# Antibody designs against a streptococcal CHAP domain-containing protein

Target, a CHAP domain-containing protein from Streptococcus: MPRLSLLGQGNGGDWAASARRAGFRVGSTPQVGAIACWTDGGYGHVGVVTHVDSHKRIQIQESNYAGQRYIANFRGWFDPTIAQGTVSYIYPN

Starting antibody Fv, numbered sequentially along each chain: VH: EVQLLESGPGLVKPSQTLSLTCTVSGGSISSDDYHWSWIRQHPGKGLEWIGYIMYSGIAIYNPSLKSRVAMSVDTSKNQFSLTLSSVTAADTAVYYCARLINSYRYDDIWGQGTLVTVSS VL: DIQMTQSPSSLSASVGDRVTIACRASQSVGSLLNWYQQKPGKAPKLLIYAAKKLESGVPSRFSGSGSGTDFTLTISSVRPEDFATYFCQQAGTPPLTFGQGTKVDIK

Structure prediction before any mutation:
Amino acid sequence: MPRLSLLGQGNGGDWAASARRAGFRVGSTPQVGAIACWTDGGYGHVGVVTHVDSHKRIQIQESNYAGQRYIANFRGWFDPTIAQGTVSYIYPN
Amino acid sequence: EVQLLESGPGLVKPSQTLSLTCTVSGGSISSDDYHWSWIRQHPGKGLEWIGYIMYSGIAIYNPSLKSRVAMSVDTSKNQFSLTLSSVTAADTAVYYCARLINSYRYDDIWGQGTLVTVSS
Amino acid sequence: DIQMTQSPSSLSASVGDRVTIACRASQSVGSLLNWYQQKPGKAPKLLIYAAKKLESGVPSRFSGSGSGTDFTLTISSVRPEDFATYFCQQAGTPPLTFGQGTKVDIK
Repeated sequence: MPRLSLLGQGNGGDWAASARRAGFRVGSTPQVGAIACWTDGGYGHVGVVTHVDSHKRIQIQESNYAGQRYIANFRGWFDPTIAQGTVSYIYPN
Repeated sequence: EVQLLESGPGLVKPSQTLSLTCTVSGGSISSDDYHWSWIRQHPGKGLEWIGYIMYSGIAIYNPSLKSRVAMSVDTSKNQFSLTLSSVTAADTAVYYCARLINSYRYDDIWGQGTLVTVSS
Repeated sequence: DIQMTQSPSSLSASVGDRVTIACRASQSVGSLLNWYQQKPGKAPKLLIYAAKKLESGVPSRFSGSGSGTDFTLTISSVRPEDFATYFCQQAGTPPLTFGQGTKVDIK
């Protein structure tokens, strides 16, 4: 599903608020298929969750990571809660 | 015990391509927990991050070197490699390979380093 | 790119002194700041990651503090083996840039 394209490639902080206005559930627990959003850092950023081990250990597919313009798994397993900002998740309906 | 060792020519002529390989022993390069870094240090100076690569082949490079640098992984040999094209004397440095822990992005295990001199 | 500035560039200390090294990032890196120690002829060695987390095997006299743009490495009571060069590195976003280093010498 092209969820990243549906929400655009704007500021990631705006994506959670926009998703709520559009009727999507937003929460703090990672789920495969959800869109991870970092909402209060210097960077607005999103990625699609592909793997979950715990809320501190996930993998994502993302674009615009470190200037990269294609979608890939750039990070492997990482802790999404130590990024600049609070992570939230947009769940599929 | 995981160990990393750099290998390659210590002397490279200007305009040629510098090529280095890091051999990983005591652990597997094929892991979603790690990236594999190259870092260099000019004599008597600071550290310069070159980039890192995951075993899948996905790499991130320092923009200052991006036009000249490439990295690769050979999982069958448990090795990762660096090439730097069109070298000048400014590329003379000790080159380190290192294991990067993905979770907080720090290099916990380093090779001993190899000096590469660019000279006619 | 995020520029990392360490201060001082060098300092002299006697065994037993408290040593403090500052590191400033040109923009916020959250808590993603690492400290490395390097002795002459050796590879850097990780001391601290995520600003405050002590790497296994590193003596408790080393500590890190700070967040955002301003960070500090402290050695509470310097020992002879601590005379080395110290580097900070930001890990918030690639390129994972290093500070220029702080050399700690015997007074």

Nothing was measured in a lab, so every structure and every effect on binding described here is a prediction.

## Heavy CDR-H1 and its neighbours

The first design made the changes heavy D32G/I58V, and computed binding went up. Heavy D32 had hydrogen-bonded to Q59, in a target strand, and packed against target Q59 and W77. Glycine gave up those contacts but kept the backbone-to-backbone hydrogen bond with W77. In CDR-H2, heavy V58 rested on target F74 as isoleucine had. Elsewhere, heavy N102 gained a hydrogen bond to the target W77 backbone and heavy M54 reached target N73, while light P94 lost target Y65. Smaller side chains may have let the loops settle closer. This design became the current lead.

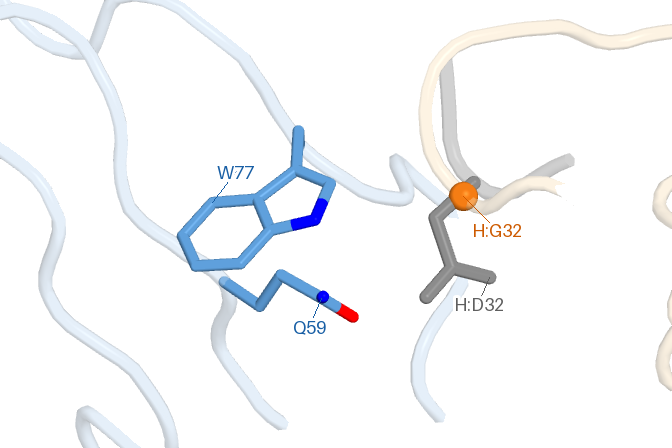
Heavy D32G beside target Q59 and W77, with the old side chain gray, the new one orange and target residues blue. Here and below, any dashes link polar atoms that lie close in one sampled model; the description keeps to bonds found in a majority of the models.

With heavy G32A/H35M, computed binding went down. Alanine kept the backbone bond and added packing on target G76 and W77. Methionine still lay against target R75, but its side chain could not replace histidine's hydrogen bond to the target F74 backbone. That lost bond was a plausible cause, though crowding by alanine could not be excluded.

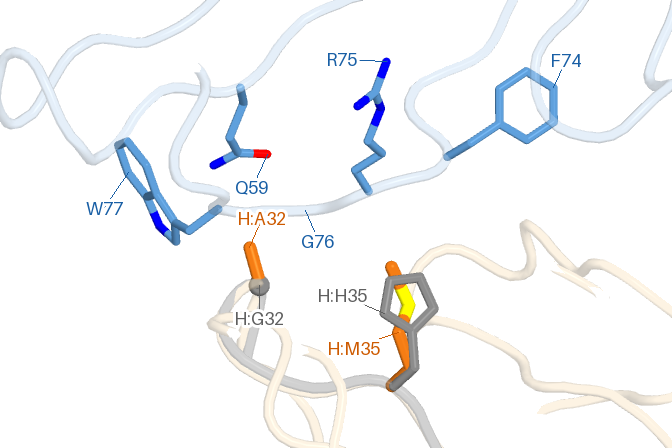
Heavy H35M and G32A with target Q59, F74, R75, G76 and W77.

Heavy G32D/R105F sent computed binding sharply down. Aspartate recovered its hydrogen bond to target Q59, while phenylalanine in CDR-H3 only grazed target Y65, to which arginine had hydrogen-bonded. Heavy Y104 gained a bond to target D79, and heavy N102 lost its bond to target W77. The N102 bond had arrived with glycine and left with it, suggesting a link, but the R105 change could also have driven the fall.

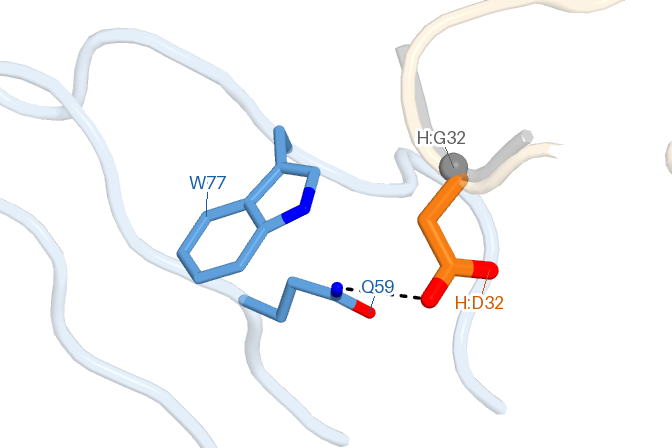
Heavy G32D next to target Q59 and W77.

## CDR-H2, CDR-H3 and the light chain

Computed binding dropped steeply for heavy V58M/Y104L. In the current lead, heavy V58 packed on target F74 and heavy Y104 on target I82. The variant could not be placed on the target with confidence, so its contacts were unknown. A longer side chain at 58 or the loss of the aromatic ring at 104 might have spoiled the fit.

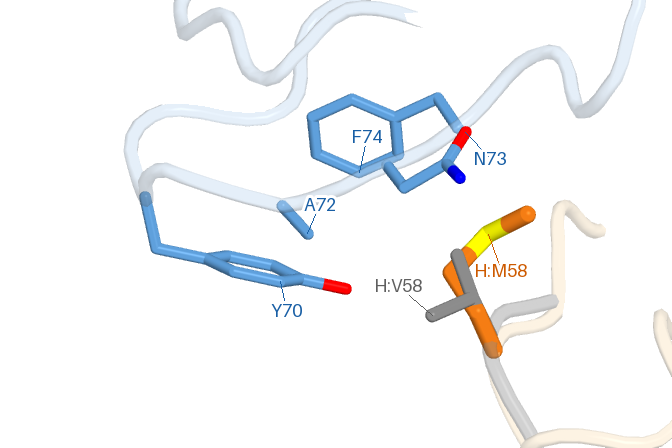
Heavy V58M near target Y70, A72, N73 and F74.

Pairing heavy M54F with light G92Y brought computed binding up. Heavy M54 had packed on target N73 and G76, whereas phenylalanine kept only G76. Glycine leaves the backbone exposed, which can suit a flat ring. In CDR-L3, tyrosine brushed target Q84 where glycine had made no lasting contact. Either ring might have helped, and the gain came despite heavy N102 losing its bond to target W77. This became the current lead.

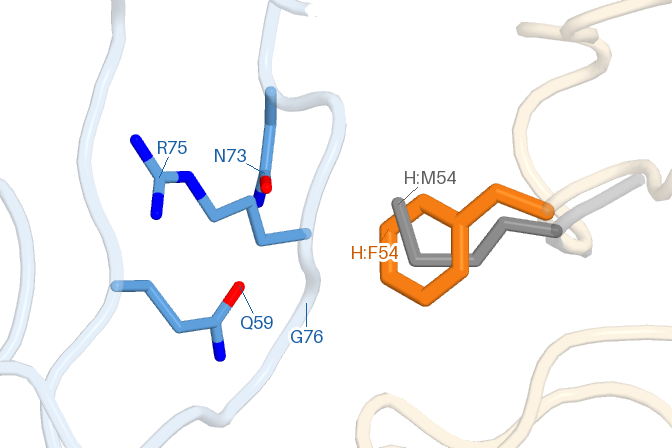
Heavy M54F among target Q59, N73, R75 and G76.

The design with heavy Y52S/R105N took computed binding down. Both original residues had met target Y65, tyrosine lightly and arginine through a hydrogen bond, and neither shorter replacement stayed in touch with the target. Heavy I60 also lost its packing on target A66, although heavy N102 regained the W77 bond. Support for the target's Y65–A66 loop appeared to have thinned.

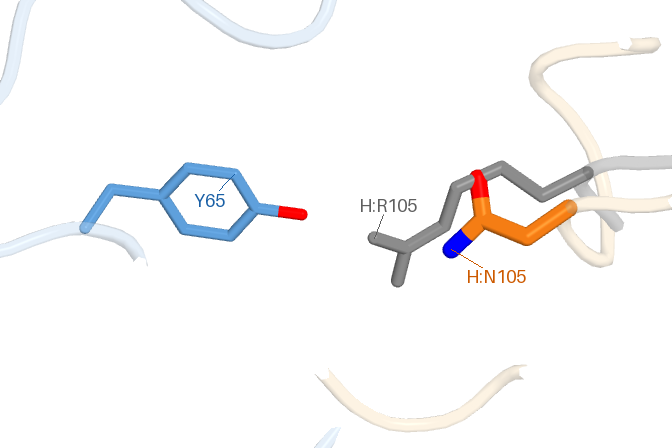
Heavy R105N beside target Y65.

Computed binding went up with heavy Y106A and light L32I. Heavy position 106 had no persistent target contact before or after, so any effect there was probably indirect. In CDR-L1, isoleucine packed against target I82, which leucine had only skimmed, perhaps because its branching better matched that nonpolar side chain. Light P94 regained target Y65, while heavy Y104 loosened from target I82 and heavy R105 lost its bond to Y65. Both changes were carried forward in the current lead.

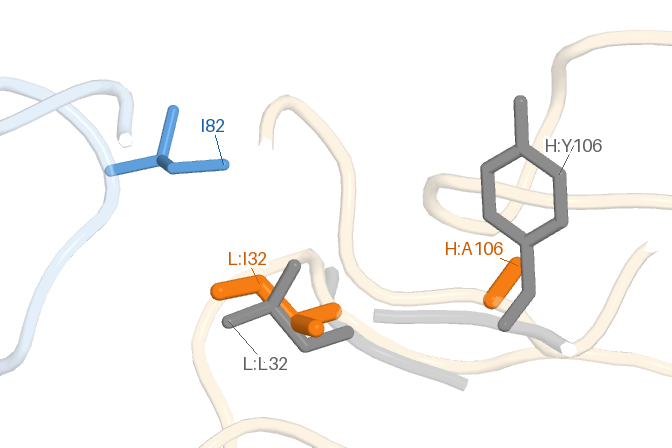
Light L32I and heavy Y106A with target I82.

## Around target R57, Y65 and I82

Heavy D33F/Y104L drove computed binding far down. Heavy D33 had formed a salt bridge with R57, in a target strand, which phenylalanine could not do. Heavy Y104 was by then only grazing target I82. No reliable pose emerged. The missing charge was an obvious suspect, but Y104L had already appeared in another steep fall.

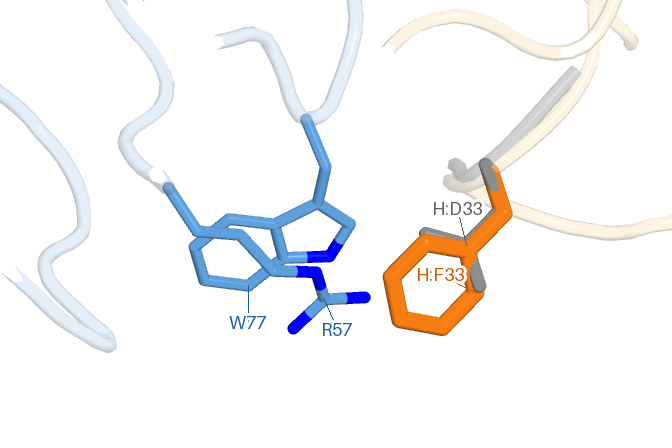
Heavy D33F laid onto the earlier design's pose, with target R57 and W77.

Light I32V/P94I left computed binding about level. Valine still packed on target I82. Isoleucine at 94 kept proline's contact with target A66 but not Y65, and heavy I60 picked up target Q68. These nonpolar replacements seemed acceptable together, but the current lead was kept.

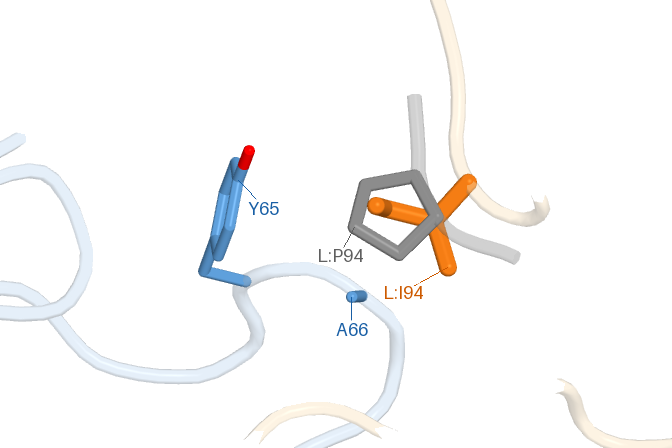
Light P94I against target Y65 and A66.

For heavy Y52H with light I32T, computed binding went down. Histidine lost tyrosine's faint contact with target Y65, and threonine only brushed target I82. Threonine is shaped much like valine but carries a hydroxyl, which probably suited that nonpolar spot less well. Heavy R105 recovered its hydrogen bond to target Y65 without rescuing the design.

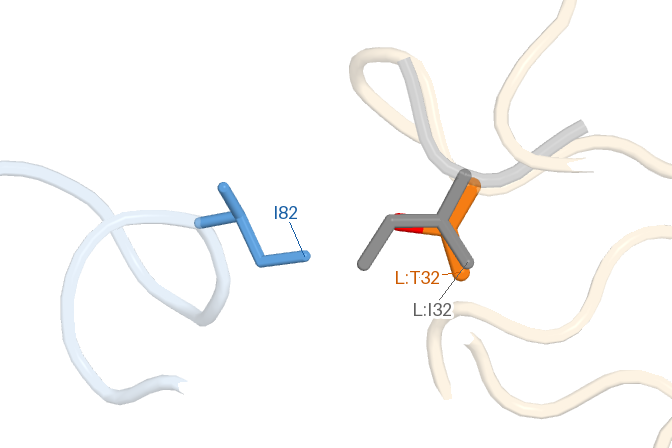
Light I32T beside target I82.

A large step down in computed binding followed heavy F54H with light P94T. The current lead had heavy F54 on target G76 and light P94 on target Y65 and A66, whereas the variant's placement was too uncertain to read. Both changes put polar groups into packing sites, where burying them without partners could have been costly.

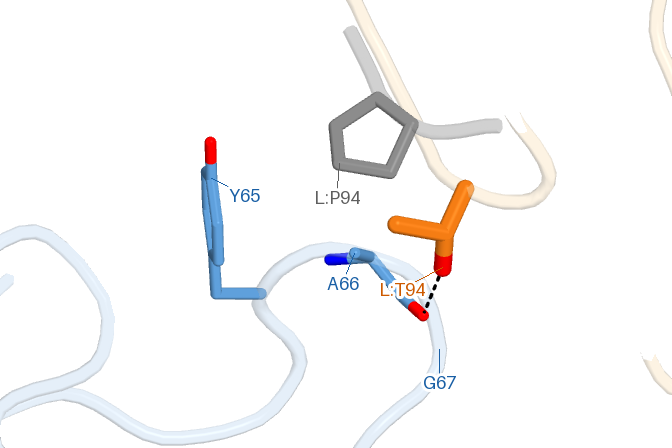
Light P94T near target Y65, A66 and G67.

## CDR-H2 and CDR-L3 along the target loops

When heavy Y52F was combined with light Y92E, computed binding went down. Phenylalanine grazed target Y65 just as tyrosine had. Light Y92, which in the current lead packed on target A83 and Q84, gave way to a glutamate that hydrogen-bonded to the Q84 backbone. Light S28 also bonded to Q84 and heavy R105 to Y65, while heavy I60 gained target Q68 and heavy V58 lost target A72. The new polar bonds apparently did not repay the lost packing, though the missing hydroxyl at heavy 52 may have mattered too.

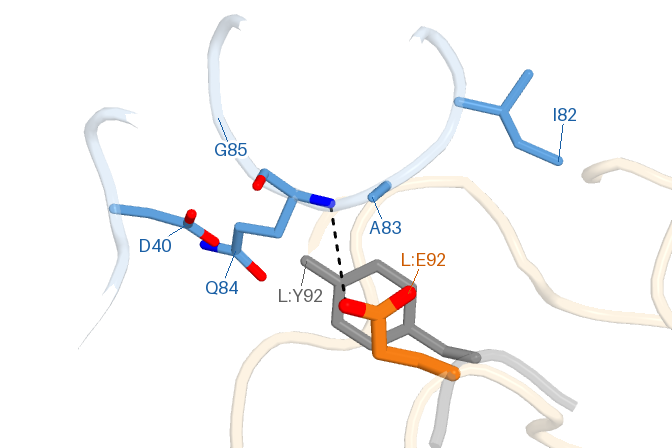
Light Y92E with target D40, I82, A83, Q84 and G85.

Heavy Y52K/F54V pushed computed binding down a long way. The changes removed the ring near target Y65 and the ring lying on target G76, and the model found no dependable arrangement of the complex. Valine may have been too short to cover G76, or lysine's charge may have been poorly accommodated.

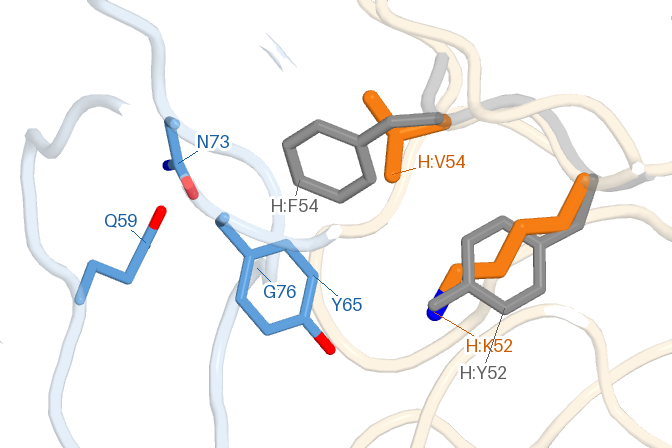
Heavy F54V and Y52K laid onto the earlier design's pose, with target Q59, Y65, N73 and G76.

Computed binding also went far down with heavy Y52E/V58G. Glutamate lost the light touch on target Y65. Valine had packed against target A72 and F74, whereas glycine merely skimmed those residues, Y70 and N73. Heavy F54 gained target N73, and light P94 lost target Y65. Removing valine's side chain probably left this hydrophobic patch underfilled, although the new charge at 52 could have shared the blame.

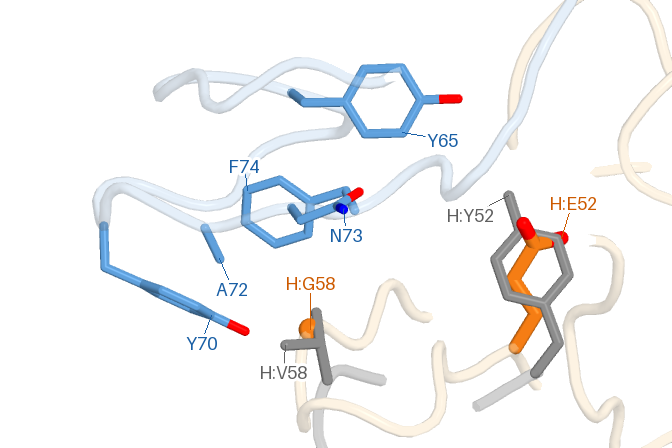
Heavy V58G and Y52E with target Y65, Y70, A72, N73 and F74.

Heavy I60K together with light P94V brought computed binding steeply down. Heavy I60 had spanned target Y65, A66 and F74, with light P94 also packing on Y65 and A66. The variant had no trustworthy pose. Since isoleucine had been tolerated at light 94, a charged lysine in this hydrophobic cluster seemed the likelier cause.

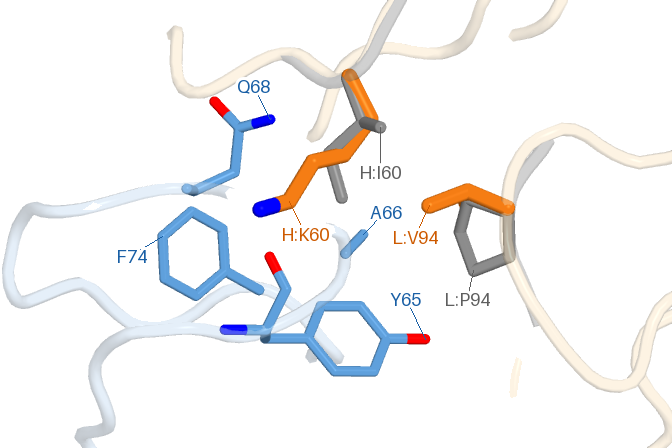
Heavy I60K and light P94V laid onto the earlier design's pose, with target Y65, A66, Q68 and F74.

## Heavy D33 and CDR-H3

With heavy D33T/R105Y, computed binding went down heavily. Threonine still hydrogen-bonded to target R57 but lacked the charge for a salt bridge. Tyrosine at 105 brushed target R75 and F78 instead of Y65, and heavy I60 traded target Y65 for Q68. A neutral bond may have been a poor substitute for the charge pair, though an aromatic residue at 105 had accompanied a large fall before.

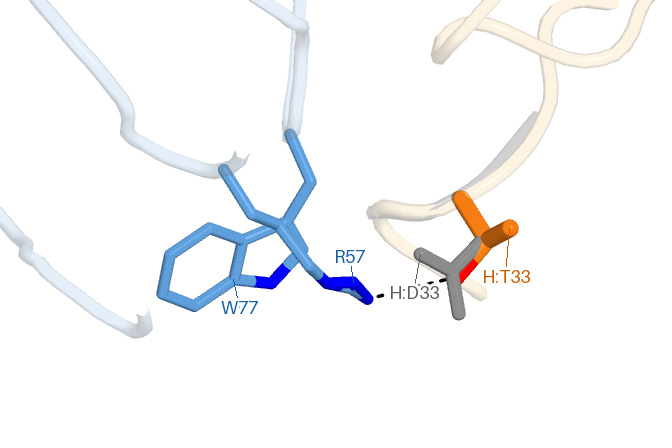
Heavy D33T beside target R57 and W77.

Heavy D33M/N102I sent computed binding far down. Neither nonpolar side chain could reproduce the original interaction: aspartate's salt bridge with target R57, or asparagine's hydrogen bond to the target R75 backbone. The pose was too uncertain to show what replaced them, and either loss could have been responsible.

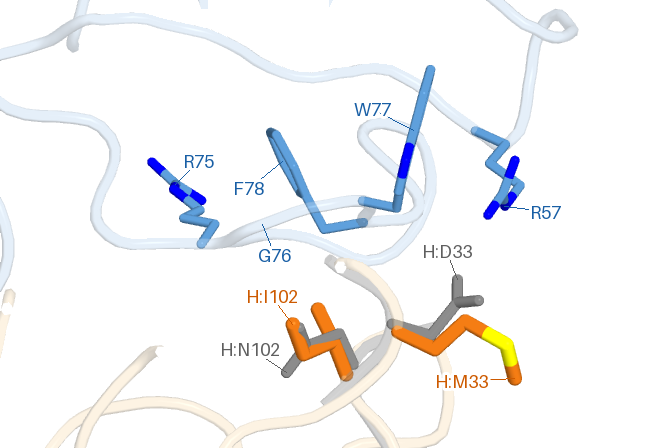
Heavy D33M and N102I laid onto the earlier design's pose, with target R57, R75, G76, W77 and F78.

## The resulting interface

The best design carried heavy D32G/M54F/I58V/Y106A and light L32I/G92Y. Its computed binding was far above that of the start, and its interface was predicted with confidence.

Final sequence: VH: EVQLLESGPGLVKPSQTLSLTCTVSGGSISSGDYHWSWIRQHPGKGLEWIGYIFYSGVAIYNPSLKSRVAMSVDTSKNQFSLTLSSVTAADTAVYYCARLINSYRADDIWGQGTLVTVSS VL: DIQMTQSPSSLSASVGDRVTIACRASQSVGSILNWYQQKPGKAPKLLIYAAKKLESGVPSRFSGSGSGTDFTLTISSVRPEDFATYFCQQAYTPPLTFGQGTKVDIK

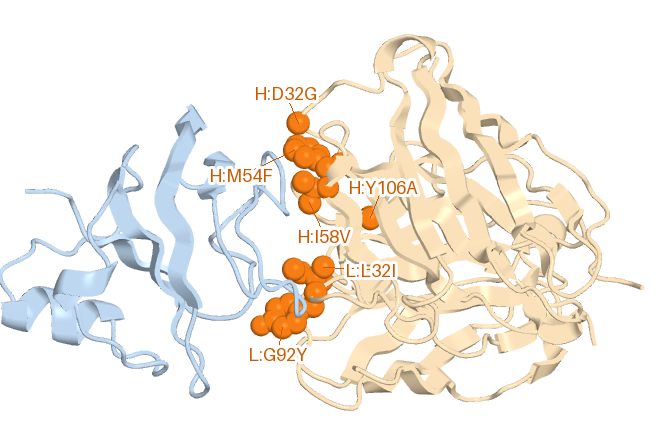
The whole final complex, with the target pale blue, the binder pale orange and side chains that differ from the start as orange spheres.

Because changes always came in pairs, each positional preference was an inference. The predictions favored a polar core: an acidic heavy D33 opposite target R57, heavy H35 and N102 hydrogen-bonding to the backbone of target F74 and R75, and glycine at heavy 32 pairing with the W77 backbone.

Around that core, they favored nonpolar packing. Aromatic rings suited heavy 54 over target G76 and light 92 over target A83 and Q84. Branched aliphatic side chains suited heavy 58 on target A72 and F74, heavy 60 on target Y65, A66 and F74, and light 32 on target I82. Proline or isoleucine served at light 94, against target A66.

The predictions argued against neutralizing heavy D33 or putting polar or charged groups into the packing sites. They also favored keeping heavy Y52, Y104 and R105: despite their slight contacts in the best design, computed binding went down in every design that replaced one. Extra hydrogen bonds were no guarantee of better predicted binding, especially when packing was lost alongside them.